Side-chain changes in a minibinder against a Streptomyces nucleoside-triphosphatase

A tyrosine on a helix near the C-terminus, set among alanines and leucines, is the most distinctive residue of this site on the nucleoside-triphosphatase from Streptomyces microflavus. All structures and binding effects described here were computed rather than measured, and may be mistaken.

Target sequence: MTRRLKPLLFTGPPGIGKSTAVRKVTDALELTGVHGLHSGEIRVEGKRQGFKLELVPSGESGVLASPDIEGDVRFGTLRPDGKRRLGLSLEFLEKVACPSLRAALPTAHLMVIDEIGPMQARSAVFRHLVEEIVASDVPLLASIALADEPWISGLRDSSDIAVIPLTLGNRDTVVEAASHYLRALLAPESSRP

Starting binder, 63 residues: MRISDKRKKFILEQLNAVKDGTFDKDEYSKKFPNGSKDDVDKFKETFSKLDDSIIKAFESLFE

The predicted pose of the binder on its target:
Amino acid sequence: MTRRLKPLLFTGPPGIGKSTAVRKVTDALELTGVHGLHSGEIRVEGKRQGFKLELVPSGESGVLASPDIEGDVRFGTLRPDGKRRLGLSLEFLEKVACPSLRAALPTAHLMVIDEIGPMQARSAVFRHLVEEIVASDVPLLASIALADEPWISGLRDSSDIAVIPLTLGNRDTVVEAASHYLRALLAPESSRP
Amino acid sequence: MRISDKRKKFILEQLNAVKDGTFDKDEYSKKFPNGSKDDVDKFKETFSKLDDSIIKAFESLFE
Repeated sequence: MTRRLKPLLFTGPPGIGKSTAVRKVTDALELTGVHGLHSGEIRVEGKRQGFKLELVPSGESGVLASPDIEGDVRFGTLRPDGKRRLGLSLEFLEKVACPSLRAALPTAHLMVIDEIGPMQARSAVFRHLVEEIVASDVPLLASIALADEPWISGLRDSSDIAVIPLTLGNRDTVVEAASHYLRALLAPESSRP
Repeated sequence: MRISDKRKKFILEQLNAVKDGTFDKDEYSKKFPNGSKDDVDKFKETFSKLDDSIIKAFESLFE
């Protein structure tokens, strides 16, 4: 009888390298059938101007947060006019990204999510998708914020999830270990006679 | 992509061998011949550097 692998999540403070760790482990697996959602910073002249999301493998992308978005919810540094710098838009996340990942779930070999974070967690559609993936038989590799939001902290503390806190001292070794461990587990039985 | 109980048990045994100082890479290679050369050569080196709490997190993946 085969058993599913618990989701493997990297956590830690902003800037510790969670996104880099997820990307490095994913690349090291050299696995086909990887589907995922990655977040990234939008930078203009070295300054962060917002956040974007990108689907793997399609490359489809959209804005998650930007100064130009009016949005009901705002994030980032408080400006002199009393408004936070970035407006949040859930449209790409809810109308494009989540449906795409849900449609891939029956055939995916690995799901990757970077990041299970406060901006994404504002979306009930996203939270439901994550719960569906966690309940499935598809392996999940993800990053998760240290945020105190109850849904995020509850997920991070769940006994059904393996969580590794990253530090500056351990992150390279953790990446290397996770890469070796998952490759050994996910390799086809007969891939190299 | 599900993991056989046999493969799971073998990998957990190898983690314990690293912790106990009894890991033998030739035995690992023989019982897991489909692994990459780098995986076999580096298994002991990599996992011996990790704190026990992190090793327990990897072990928990199968629970």

In the starting model, binder residues I11, L15, F47, F58, L61 and F62 surrounded that tyrosine, target Y181, while both ends of the binder lay along the target's basic N-terminal loop. Each step was made on the current lead and compared with it. Below, residues belong to the binder unless assigned to the target.

1. F32Y, S36Y and A57G together were predicted to destabilize the complex. F32 had rested on target A184 and A57 on target I164, while S36 had no stable partner. The variant could not be placed reliably, so its contacts offered no explanation, and the starting design remained the current lead.

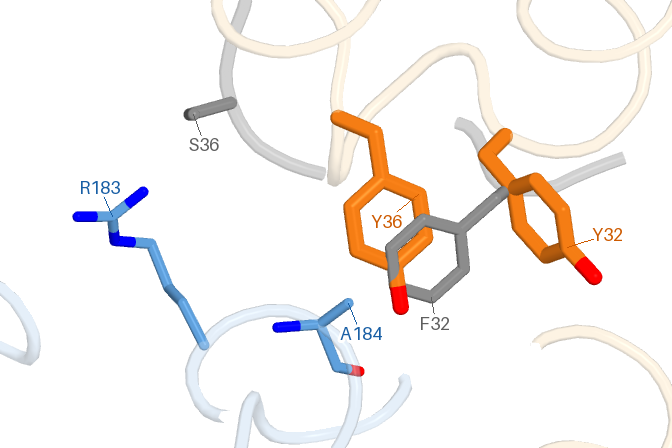
S36Y and F32Y near target R183 and A184, with the variant laid onto the earlier pose, old side chains gray, new ones orange and target residues blue. Only one of the repeated predictions is pictured each time, with dashes for its possible hydrogen bonds; the description keeps to bonds found in a majority of the models.

2. D5I, L15I and K42Y gave a probably looser complex in the prediction and were dropped. D5 and K42 had formed salt bridges with target R3 and E176 respectively, and L15 had touched target Y181. Uncharged replacements cannot keep those bridges, a plausible cost, although the new pose was too uncertain to interpret.

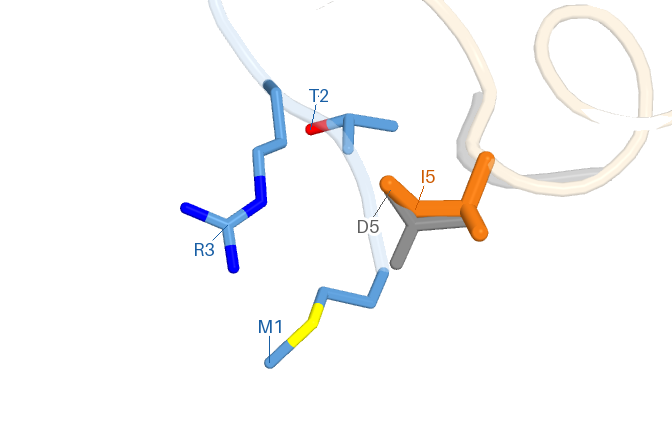
D5I beside target M1, T2 and R3.

3. With M1S, R7F and N34S, the binder was expected to bind worse, and the changes were discarded. M1 had lain against target H109 and L186, whereas N34 only grazed the target. R7 had paired with target E189 and hydrogen-bonded to the backbone of target A184, L185 and A187. Phenylalanine can do neither, but no dependable pose emerged to test this explanation.

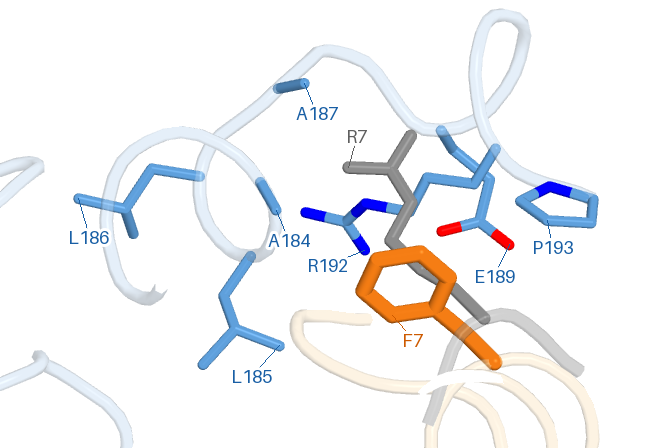
R7F with target A184, L185, A187 and E189.

4. T46S was predicted to stabilize the complex and entered the current lead. Serine, in helix 3, met target E176 and A177 just as threonine had. Elsewhere, I3 and D5 gained contacts with the target's N-terminus, while K42 lost its salt bridge. The smaller residue may sit more easily between the helices, but the contacts did not clearly explain the gain.

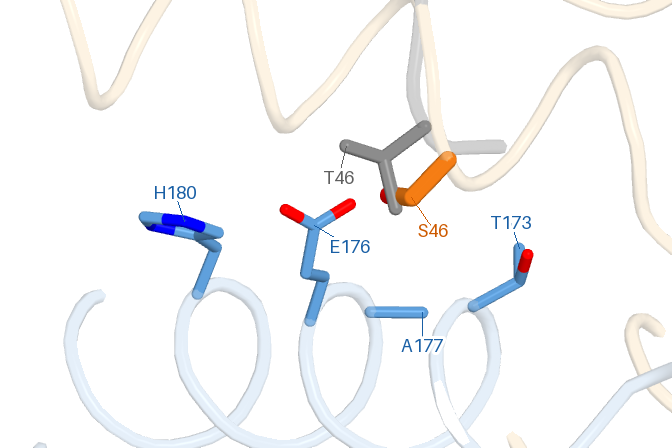
T46S facing target T173, E176, A177 and H180.

5. I3V was computed to be probably indistinguishable from the current lead and was not kept. The shorter loop residue lost touch with target L5, but retained its contact with target L185 and its backbone hydrogen bond to target R3.

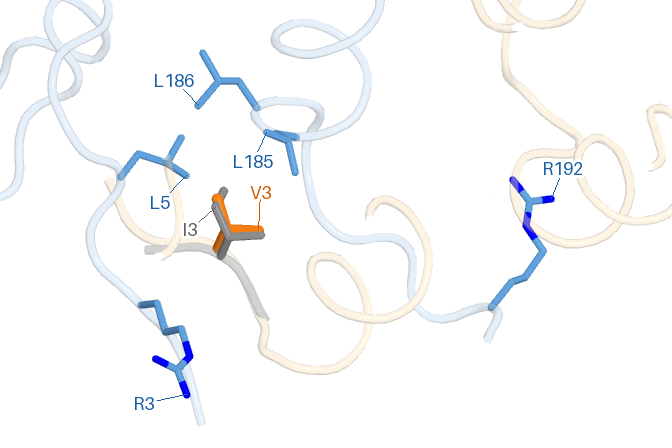
I3V among target R3, L5, L185 and L186.

6. As for G35L, I54T and E63M, the binder ended up binding far better in the model, and all three were carried forward. L35 brought a previously unengaged loop position against target R183. T54, in helix 4, kept target I164 but lost target V174. Where E63 had merely brushed target K6, M63 lay along target R4, K6 and D160 and hydrogen-bonded through its backbone to target R3 and R4. A better anchored C-terminus may have helped, though no change was isolated.

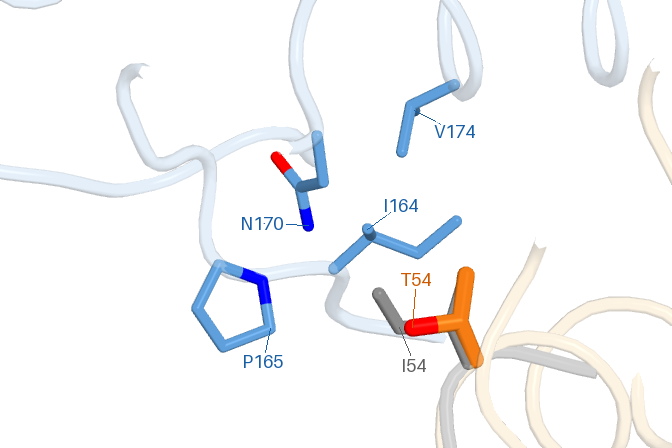
I54T near target I164, N170 and V174.

7. D5E, F47L and M63Q were predicted to destabilize the complex greatly and were dropped. E5 preserved the salt bridge to target R3. However, L47 in helix 3 no longer reached target A177 and Y181, and Q63 retained only target K6. Either the lost aromatic packing or the loosened terminus could have been responsible.

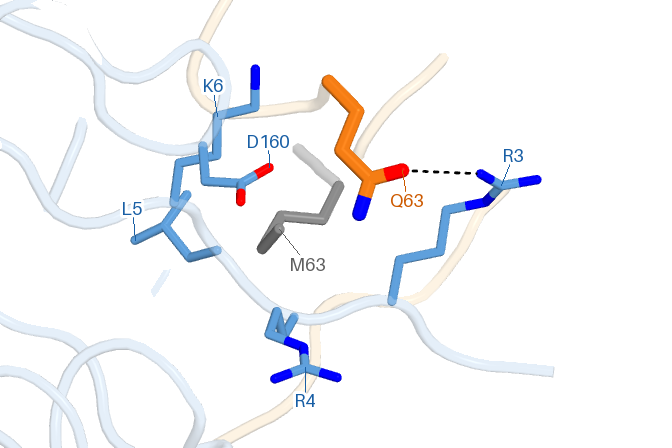
M63Q alongside target R3, R4, K6 and D160.

8. D39E was modelled as probably looser than the current lead, so aspartate stayed. From helix 3, D39 had made a hydrogen bond to target H180 and a salt bridge to target R183. Glutamate still touched the histidine but made neither bond, suggesting that its extra methylene carried the same charge out of position.

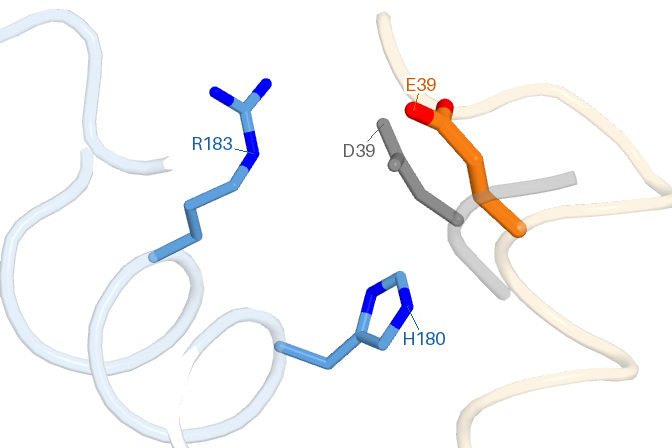
D39E with target H180 and R183.

9. With I3V, K6A and F47L, the binder was expected to bind far worse, and none was retained. V3 lost the backbone bond to target R3, position 6 made no lasting contact in either form, and L47 only skimmed target A177. Because I3V had been neutral on an earlier lead, suspicion fell on F47L, shared with step 7 but never tried alone.

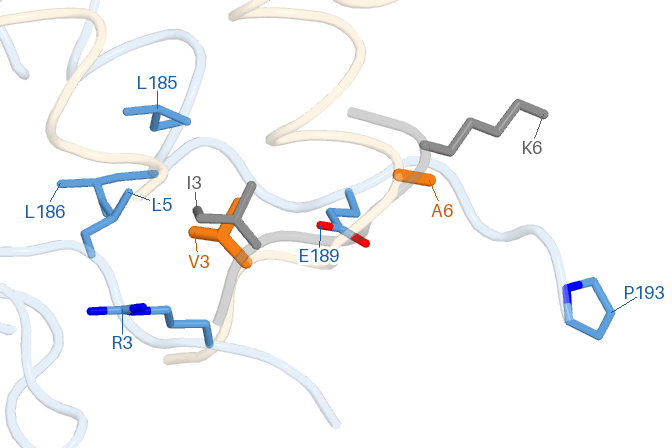
I3V and K6A with target R3, L5, L185 and E189.

10. K8R, F58S and E59R were predicted to destabilize the complex severely and were discarded. F58, in helix 4, had spanned target I164, A177, A178 and Y181, of which serine reached only the tyrosine. R8 still held a positive charge near target R3, and R59 found no steady partner. Emptying a hydrophobic pocket seemed the likeliest cause, although the changes were not separated.

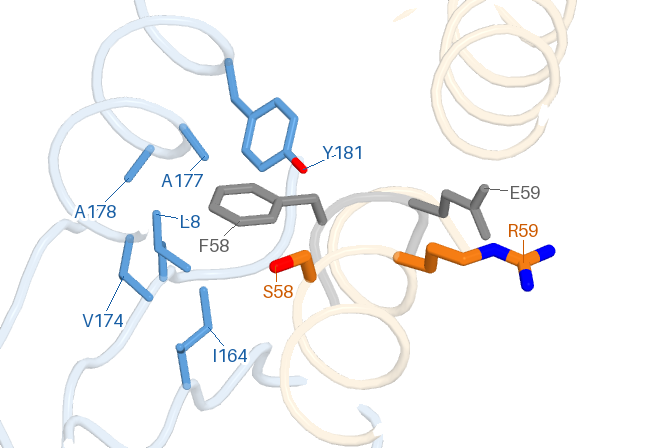
F58S and E59R with target I164, A177, A178 and Y181.

11. M1S, L61S and F62L gave a probably tighter complex in the prediction, and this variant became the current lead. S1 gave up the methionine's hydrophobic contacts. S61 likewise shed the leucine's, but added a hydrogen bond to the backbone of target K6. L62 met target Y181, where F62 had met target L5 and L185, and R2 gained hydrogen bonds to the backbone of target L105 and A108. These new interactions may have outweighed the lost packing.

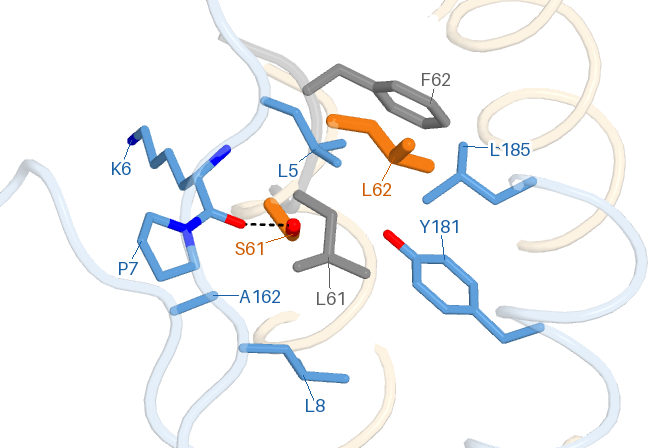
L61S and F62L near target L5, K6, Y181 and L185.

12. As for K8E, I11L and S61Y, modelled binding ended up far worse, and the current lead stood. E8 exchanged a hydrogen bond to the backbone of target R3 for a salt bridge with that residue, and L11 lost target Y181. Y61 gave up the hydrogen bonds to target K6 and made only glancing contacts, perhaps because it was too bulky.

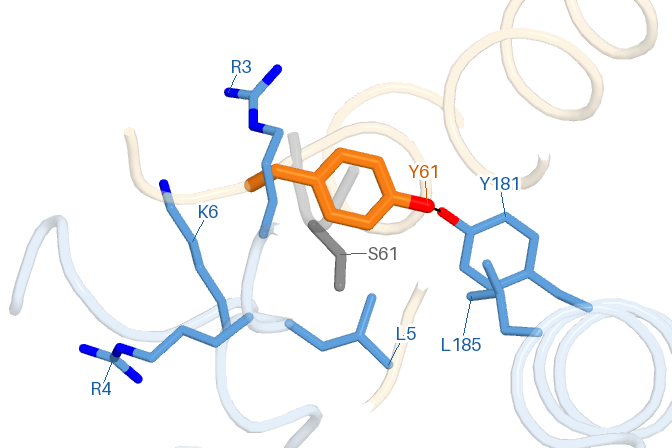
S61Y near target R4, L5, K6 and Y181, with the old binder laid onto the new pose.

13. R2L, S60G and S61H were predicted to leave the stability of the complex unchanged and were not adopted. L2 lost the arginine's hydrogen bonds and its salt bridge to target D137. Meanwhile, G60 bonded through its backbone to target K6, and H61 settled against target L5, L8 and A162 while hydrogen-bonding to target K6 and Y181. Gains and losses may have cancelled.

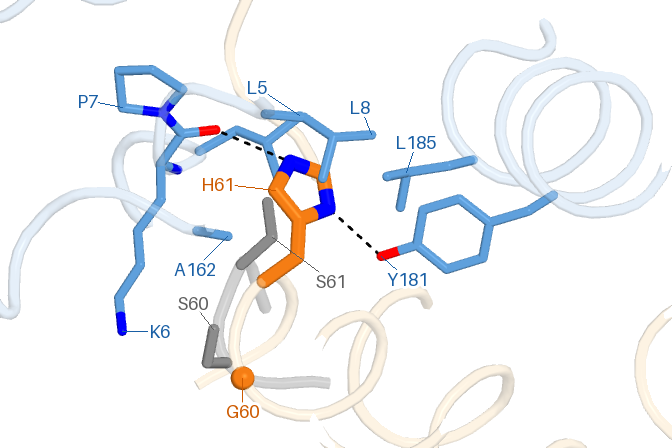
S61H and S60G with target K6, L8, A162 and Y181.

14. K8Q was probably indistinguishable from the current lead in the computation, and lysine stayed. Glutamine, in helix 1, leaned on target L5 instead of bonding to the backbone of target R3. The positive charge therefore appeared dispensable.

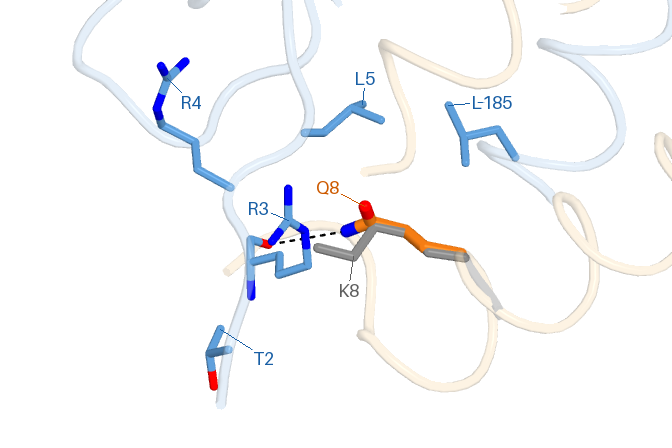
K8Q beside target R3, R4 and L5.

15. With S61P, the binder was expected to bind about as well as before, and serine was retained. Proline, lacking both an amide hydrogen and a hydroxyl, lost the hydrogen bonds to target K6. Its ring rested against target L5, K6 and A162, which possibly compensated.

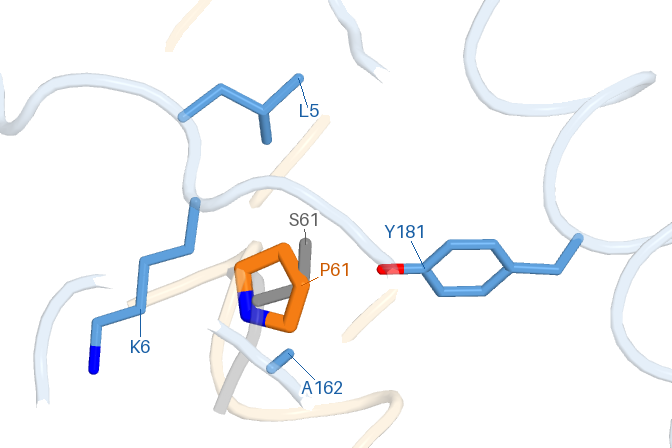
S61P with target L5, K6, A162 and Y181.

16. I11L was predicted to leave the complex about as stable as before and was not kept. Leucine, in helix 1, held on to target A184 and L185 but lost target Y181. This tolerance suggested that the decline in step 12 arose from K8E, S61Y or the combination of changes.

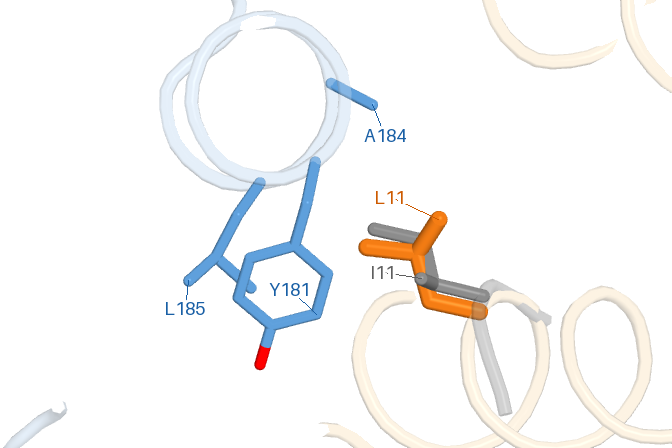
I11L next to target Y181, A184 and L185.

The best design overall came from step 11. It carried M1S, G35L, T46S, I54T, L61S, F62L and E63M, had a confidently modelled interface, and was predicted to bind far better than the starting binder.

Final sequence: SRISDKRKKFILEQLNAVKDGTFDKDEYSKKFPNLSKDDVDKFKESFSKLDDSTIKAFESSLM

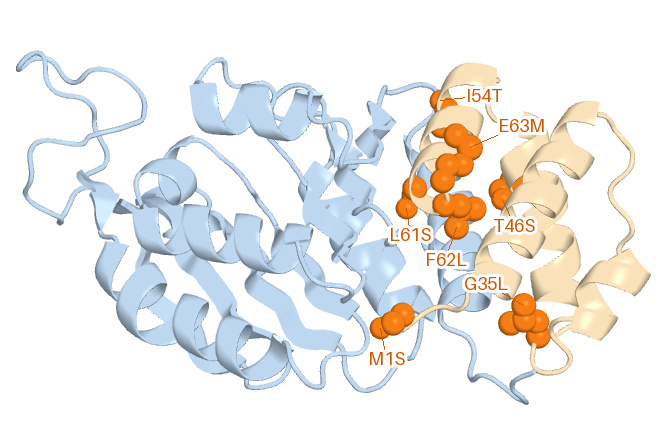
The whole final complex, with the target pale blue, the binder pale orange and side chains that differ from the start as orange spheres.

For this target, the predictions favor a hydrophobic face around target A177 and Y181, built on phenylalanines at binder positions 47 and 58 and bordered by aliphatic residues at 11, 15 and 62. At the rim, they favor aspartate at 39 for target H180 and R183 and serine over threonine at 46, both supported by single changes. Grouped changes, which also supplied the evidence for the phenylalanines, point less firmly to arginine at 7 near target E189, leucine at 35 and methionine at 63 by the target's N-terminal loop. Positions 3, 8 and 11 tolerated modest substitutions, and 61 accepted serine, proline or, alongside other changes, histidine. The predictions argue against lengthening D39 and, with less certainty, against shrinking either phenylalanine or combining glutamate at 8 with tyrosine at 61.